# Reshaping a helical minibinder on N-acetylglutamate synthase

The binder covers a surface of β-strands on N-acetylglutamate synthase from Bacteroidota, where leucines and aromatic rings lie among polar and charged side chains. It is a 68-residue minibinder that reaches this surface mainly through its first two helices.

Target sequence: MTKINLHNKMFTCLSNSTGGLVDAETVFHYRQEENLVWGTYRGGAIKLGTLLARIENNGKLTMNYQHINSDGDFMTGVCASSIETMPDGKYRLHENWQWTVNDFAEGKSVLEEI

Starting binder: METERDRRQREAFERQPRRIEAALDEWVDDPERRRDILRELAIGMAEGAAANPALEGSRERWLRRVLS

Every structure and binding effect here is a computed prediction, with no experiment behind it. Each step mutates the working design, the best so far, and is compared with it. Mutated positions always belong to the binder.

## The target's L36, W38 and Q66

The first step changes I to V at position 37, where helix 2 rests against the target's L36 and W38. The mutation is computed to be favorable and enters the working design. Valine keeps both partners with one carbon fewer, which suggests that a compact side chain fits this spot more comfortably.

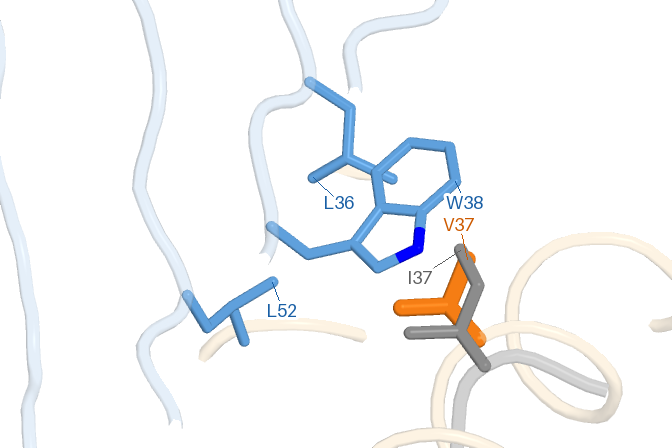
I to V at position 37 near L36, W38 and L52, with the old side chain gray, the new one orange and target residues blue. Throughout, dashed lines are the polar contacts of just the one model drawn; the text goes by what most predictions agree on, which may be fewer bonds.

Next come A to L at position 23, which grazes the target's L52 and N64, and V to L at position 37, over its L36 and W38. The pair ranks lower and is dropped. L23 reaches N64, while L37 keeps the same partners. Renewed bulk at 37 may be the cost, but the two mutations are not separated here.

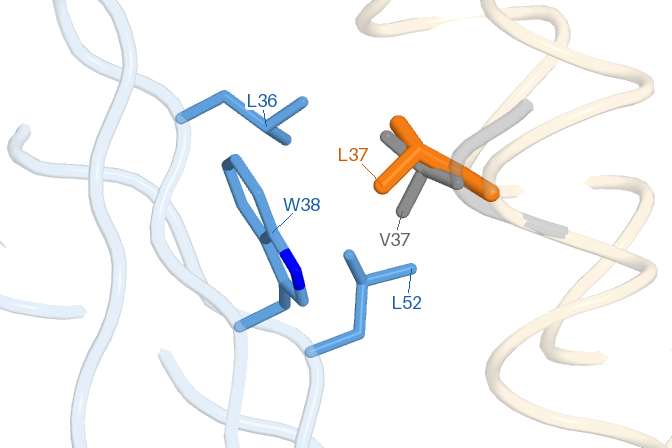
V to L at position 37, beside the target's L36, W38 and L52.

In helix 1, Q16 hydrogen-bonds to the target's Q66 and lies against its F74 and T76. With Q to A at position 16, the modelled interaction gets much weaker. Alanine retains only F74, so the lost reach and hydrogen bond probably both matter.

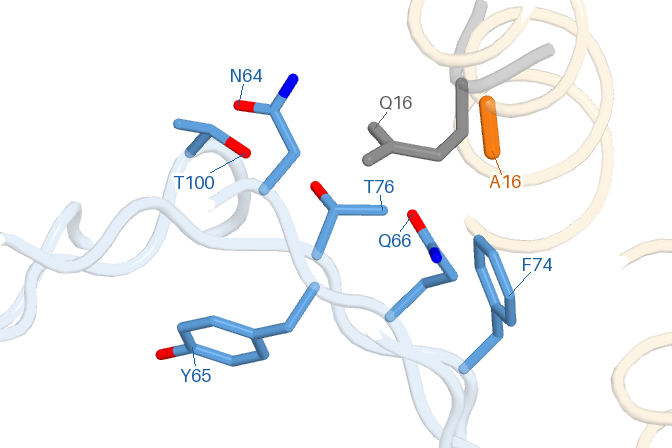
Q to A at position 16, with the target's Q66, F74 and T76.

## The rim at the target's L48 and D73

E to L at position 47 replaces a helix 2 glutamate that leans on the target's L48. The rank hardly moves, and glutamate stays. Leucine only brushes L48, apparently too little to profit from being hydrophobic.

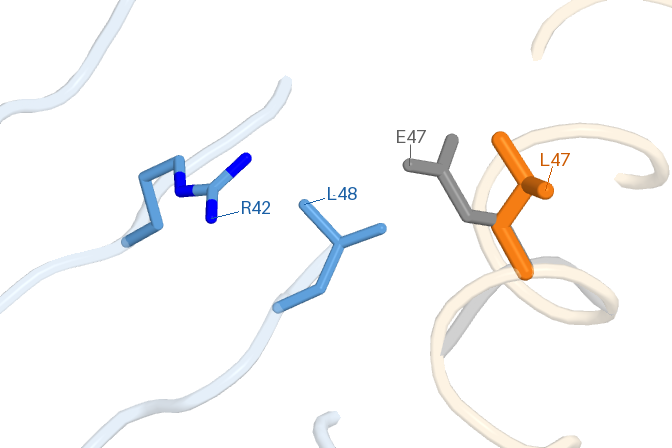
E to L at position 47, near the target's R42 and L48.

R to K at position 5 alters a helix 1 salt bridge to the target's D73. The computed effect is neutral, so arginine remains. Lysine forms the same bridge, suggesting that either positive side chain serves.

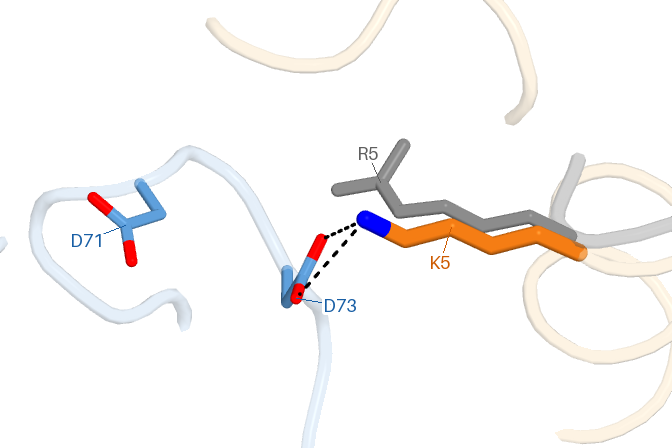
R to K at position 5, near the target's D71 and D73.

## The sheet from the target's L52 out to F74

A to L at position 23 returns, now with A to G at position 46. A23 lies just within reach of the target's L52 and N64, and A46 has no lasting target contact. This variant is more likely to bind, by the model, and both mutations are carried forward.

L23 settles against L52 and N64, the binder's R19 gains a hydrogen bond to N64, and G46 stays clear of the target. Filling space beside an exposed leucine is a plausible benefit, though glycine could act indirectly. The result also points suspicion at L37 in the earlier pairing.

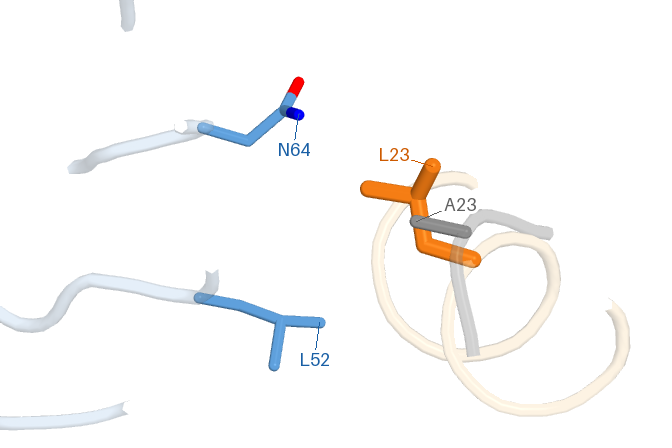
A to L at position 23, beside the target's L52 and N64.

The following step combines V to F at position 28, a loop residue touching the target's L36, with E to W at position 47, next to its L48. Together they are computed to be strongly unfavorable. F28 extends to the target's E33, while W47 scarcely meets L48. A ring crowded against a carboxylate could be costly, but neither mutation is tested alone.

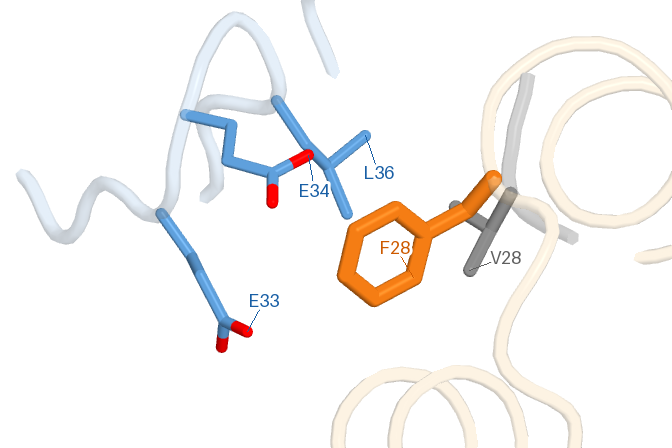
V to F at position 28, near the target's E33, E34 and L36.

Q9 hydrogen-bonds to the target's D73 and the backbone of its F74, and L24 sits on its L52. Q to A at position 9, with L to V at position 24, ranks far lower. A9 touches F74 without those bonds, V24 nearly loses L52, and the bridge to D73 shifts from the binder's R5 to its R8. Either shortening could be responsible.

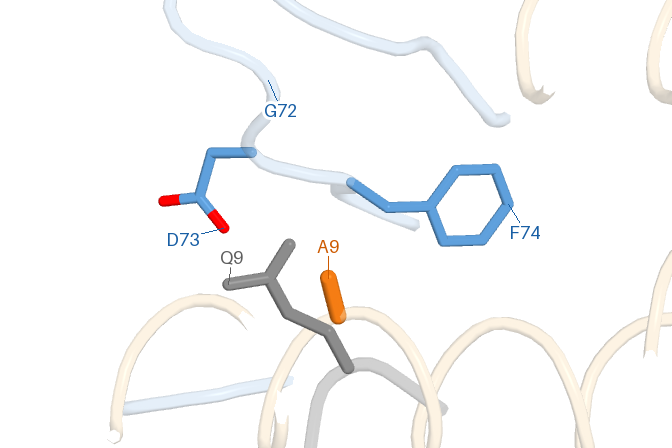
Q to A at position 9, with the target's G72, D73 and F74.

## The end of helix 2

A to Q at position 51 lengthens a residue that touches the target's K47. The modelled interaction is essentially unchanged, and alanine is retained. Glutamine finds no stable partner, so the K47 contact seems to contribute little.

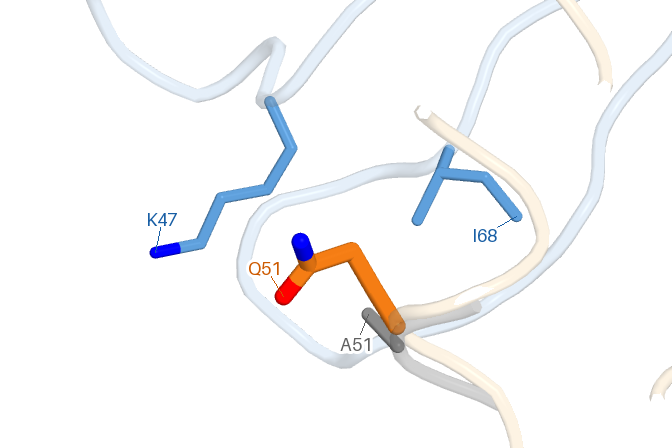
A to Q at position 51, near the target's K47 and I68.

G to A at position 48 adds a methyl group where the binder skims the target's L48 and I68. The variant ranks about level and is not adopted. Alanine contacts both residues, but the binder's E47 loses L48 and its E40 loses packing against the target's W38, so gains and losses may cancel.

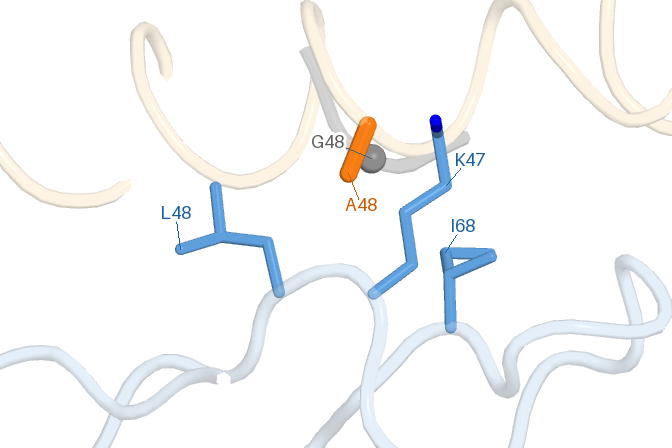
G to A at position 48, with the target's K47, L48 and I68.

## Across the face, from the target's E33 to Q66

One step makes three mutations: Q to Y at position 16, which bonds to the target's Q66; V to F at position 37, against its W38; and A to W at position 51, against its K47. The model finds binding much less likely. Y16 loses the hydrogen bond and the target's T76, F37 touches L36 and W38, and W51 stays on K47. The missing bond and crowding at 37 are both plausible causes.

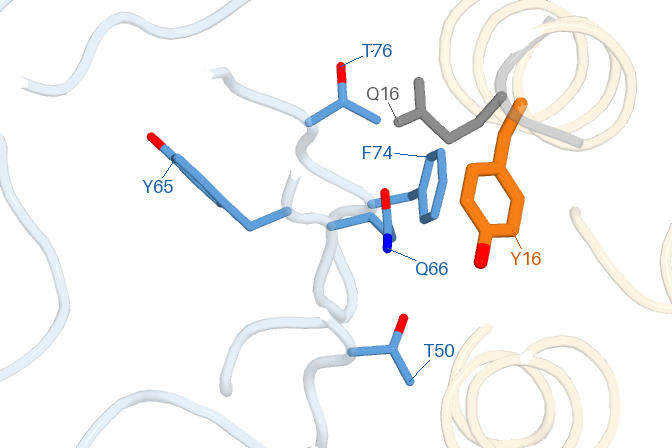
Q to Y at position 16, with the target's Q66, F74 and T76.

R to K at position 5 is now paired with R to M at position 33. These arginines form salt bridges to the target's D73 and E33, respectively. The computed effect is negligible, and the working design stands. K5 keeps its bridge, while M33 lies against the target's E33 and W38, so packing can apparently replace that charge pair.

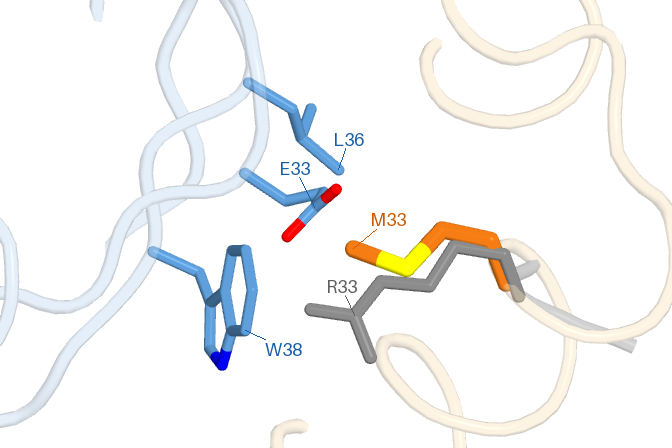
R to M at position 33, near the target's E33, L36 and W38.

Next are V to W at position 28, on the target's L36; L to Y at position 41, on its L52; and A to D at position 49, marginally touching its I68. The modelled interaction weakens sharply. W28 reaches the target's E33, Y41 leaves L52 for Q66, and D49 has no regular partner. The binder's D30 also ends up near E33. Charge repulsion and disrupted hydrophobic packing may both contribute.

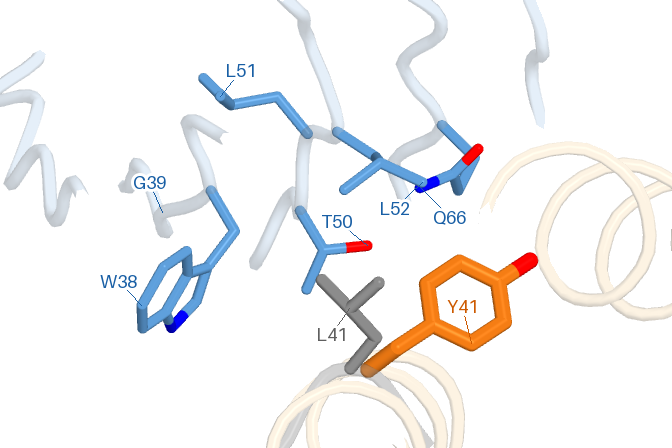
L to Y at position 41, among the target's W38, T50, L52 and Q66.

## Helix 1 along the target's D73, F74 and Q66

Q to M at position 9 replaces the amide that bonds to the target's D73 and F74 backbone. It is computed to be unfavorable. Methionine touches both residues but makes neither bond, suggesting that similar size cannot substitute for the polar tip.

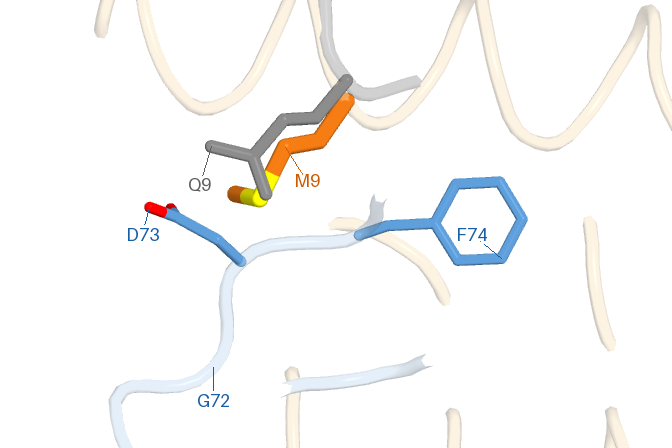
Q to M at position 9, beside the target's G72, D73 and F74.

Q to E at position 16 puts a charge on the residue that meets the target's Q66, F74 and T76. This ranks lower. Glutamate keeps all those contacts, including the hydrogen bond, so they do not explain the result. Partly burying a charge may be the penalty.

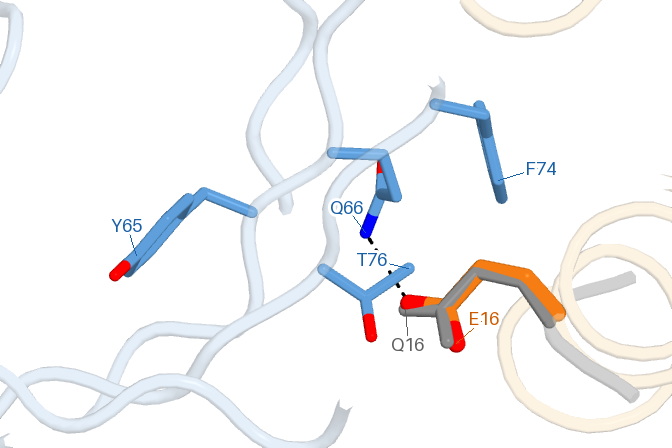
Q to E at position 16, with the target's Q66, F74 and T76.

R to N at position 15, which brushes the target's T100 and V101, accompanies Q to N at position 16, the partner of its Q66. Binding becomes far less likely, by the model. N15 loses touch with the target, and N16 gives up both the hydrogen bond and the target's T76. As with alanine, short reach at 16 is a likely cause, though position 15 may share the blame.

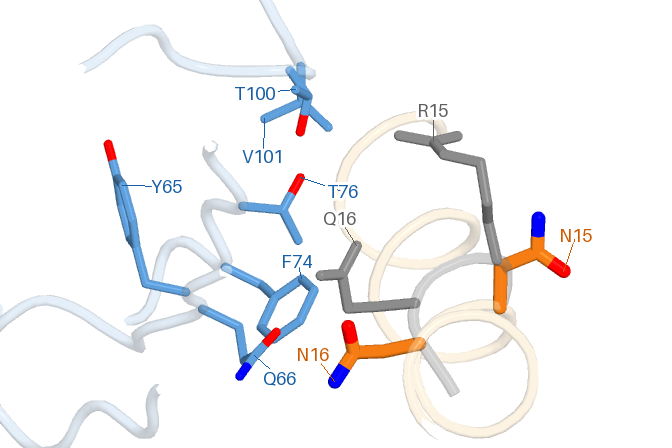
R to N at position 15 and Q to N at position 16, near the target's Q66, F74, T76 and T100.

## Both helices and the target's hydrophobic patches

This step joins R to K at position 5, P to A at position 17 and R to L at position 33. The arginines pair with the target's D73 and E33, while P17 makes no sustained target contact. The modelled interaction gets stronger, and all three mutations join the working design.

K5 keeps its bridge, L33 meets the target's E33 and L36, and the binder's I20 gains the target's L52. A17 remains off the interface, but removing a proline may steady helix 1. Since lysine was neutral alone, A17, L33 or both probably supply the gain.

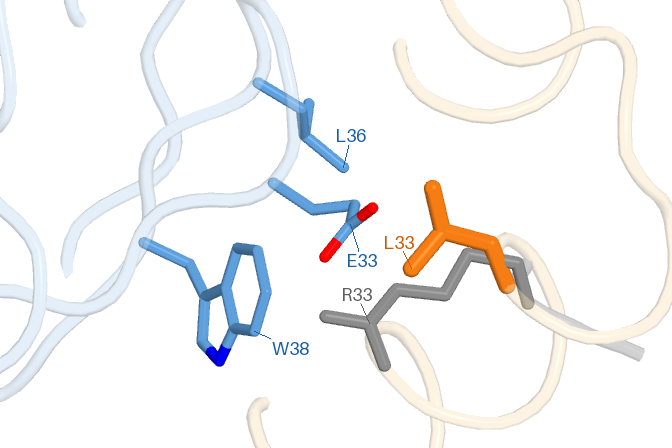
R to L at position 33, near the target's E33, L36 and W38.

V to L at position 37, over the target's L36 and W38, is tried with M to F at position 45, over its T50 and Q66. The combination ranks lower and is set aside. F45 trades T50 for F74. L37 keeps its partners, but the binder's L24 and L33 lose L36. This again fits crowding at 37, without excluding a cost from F45.

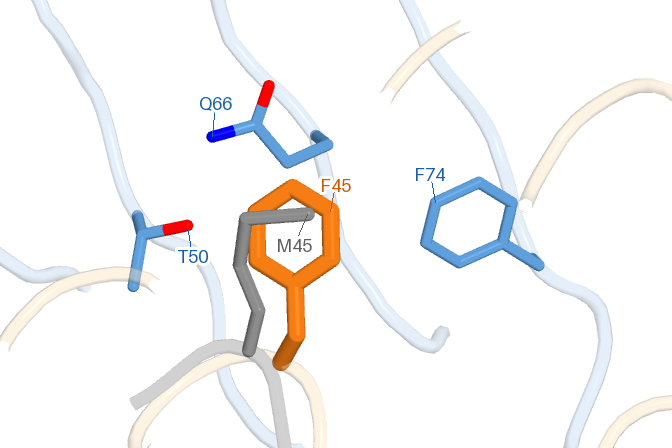
M to F at position 45, with the target's T50, Q66 and F74.

F to Y at position 13, against the target's F74, comes with E to F at position 47, against its L48. The model sees little difference, and neither is kept. Both rings retain the old partners, so the extra hydroxyl and the rim aromatic seem to add little.

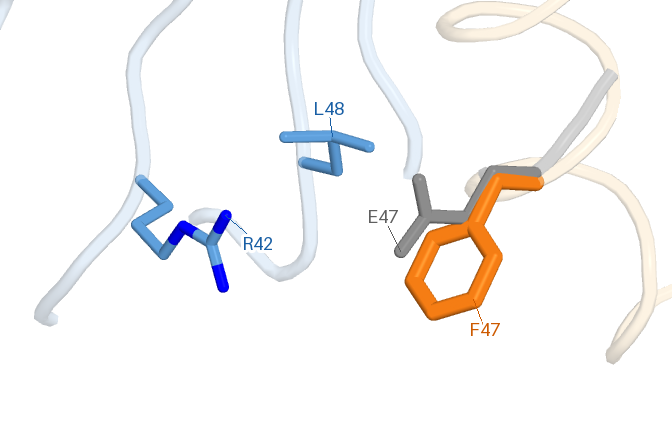
E to F at position 47, near the target's R42 and L48.

## The whole interface

The best design carries K5, A17, L23, L33, V37 and G46. It ranks far higher than the start, and its interface is predicted with confidence.

Final binder: METEKDRRQREAFERQARRIEALLDEWVDDPELRRDVLRELAIGMGEGAAANPALEGSRERWLRRVLS

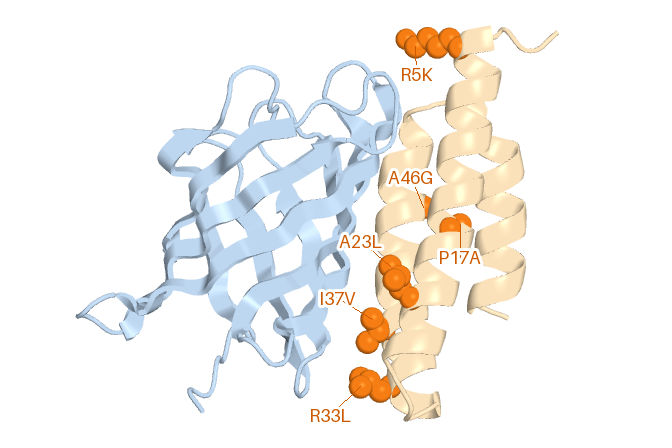
The final complex, with the target pale blue, the binder pale orange and side chains that differ from the start as orange spheres.

The predictions favor glutamine at binder positions 9 and 16, where a neutral amide reaches the target's F74 backbone and Q66, respectively. They also favor hydrophobic cover of the target's L36, W38 and L52. Compact V37 is the clearest preference there, supported in the final model by the binder's I20, L23, L24, W27, V28, L33 and L41.

At the edges, lysine or arginine at binder position 5 suits the target's D73, while the substitutions at 47, 48 and 51 bring no predicted gain. The predictions argue against replacing either glutamine and, less certainly because these mutations came in combinations, against shortening L24 or adding bulk at 28, 37 and 41.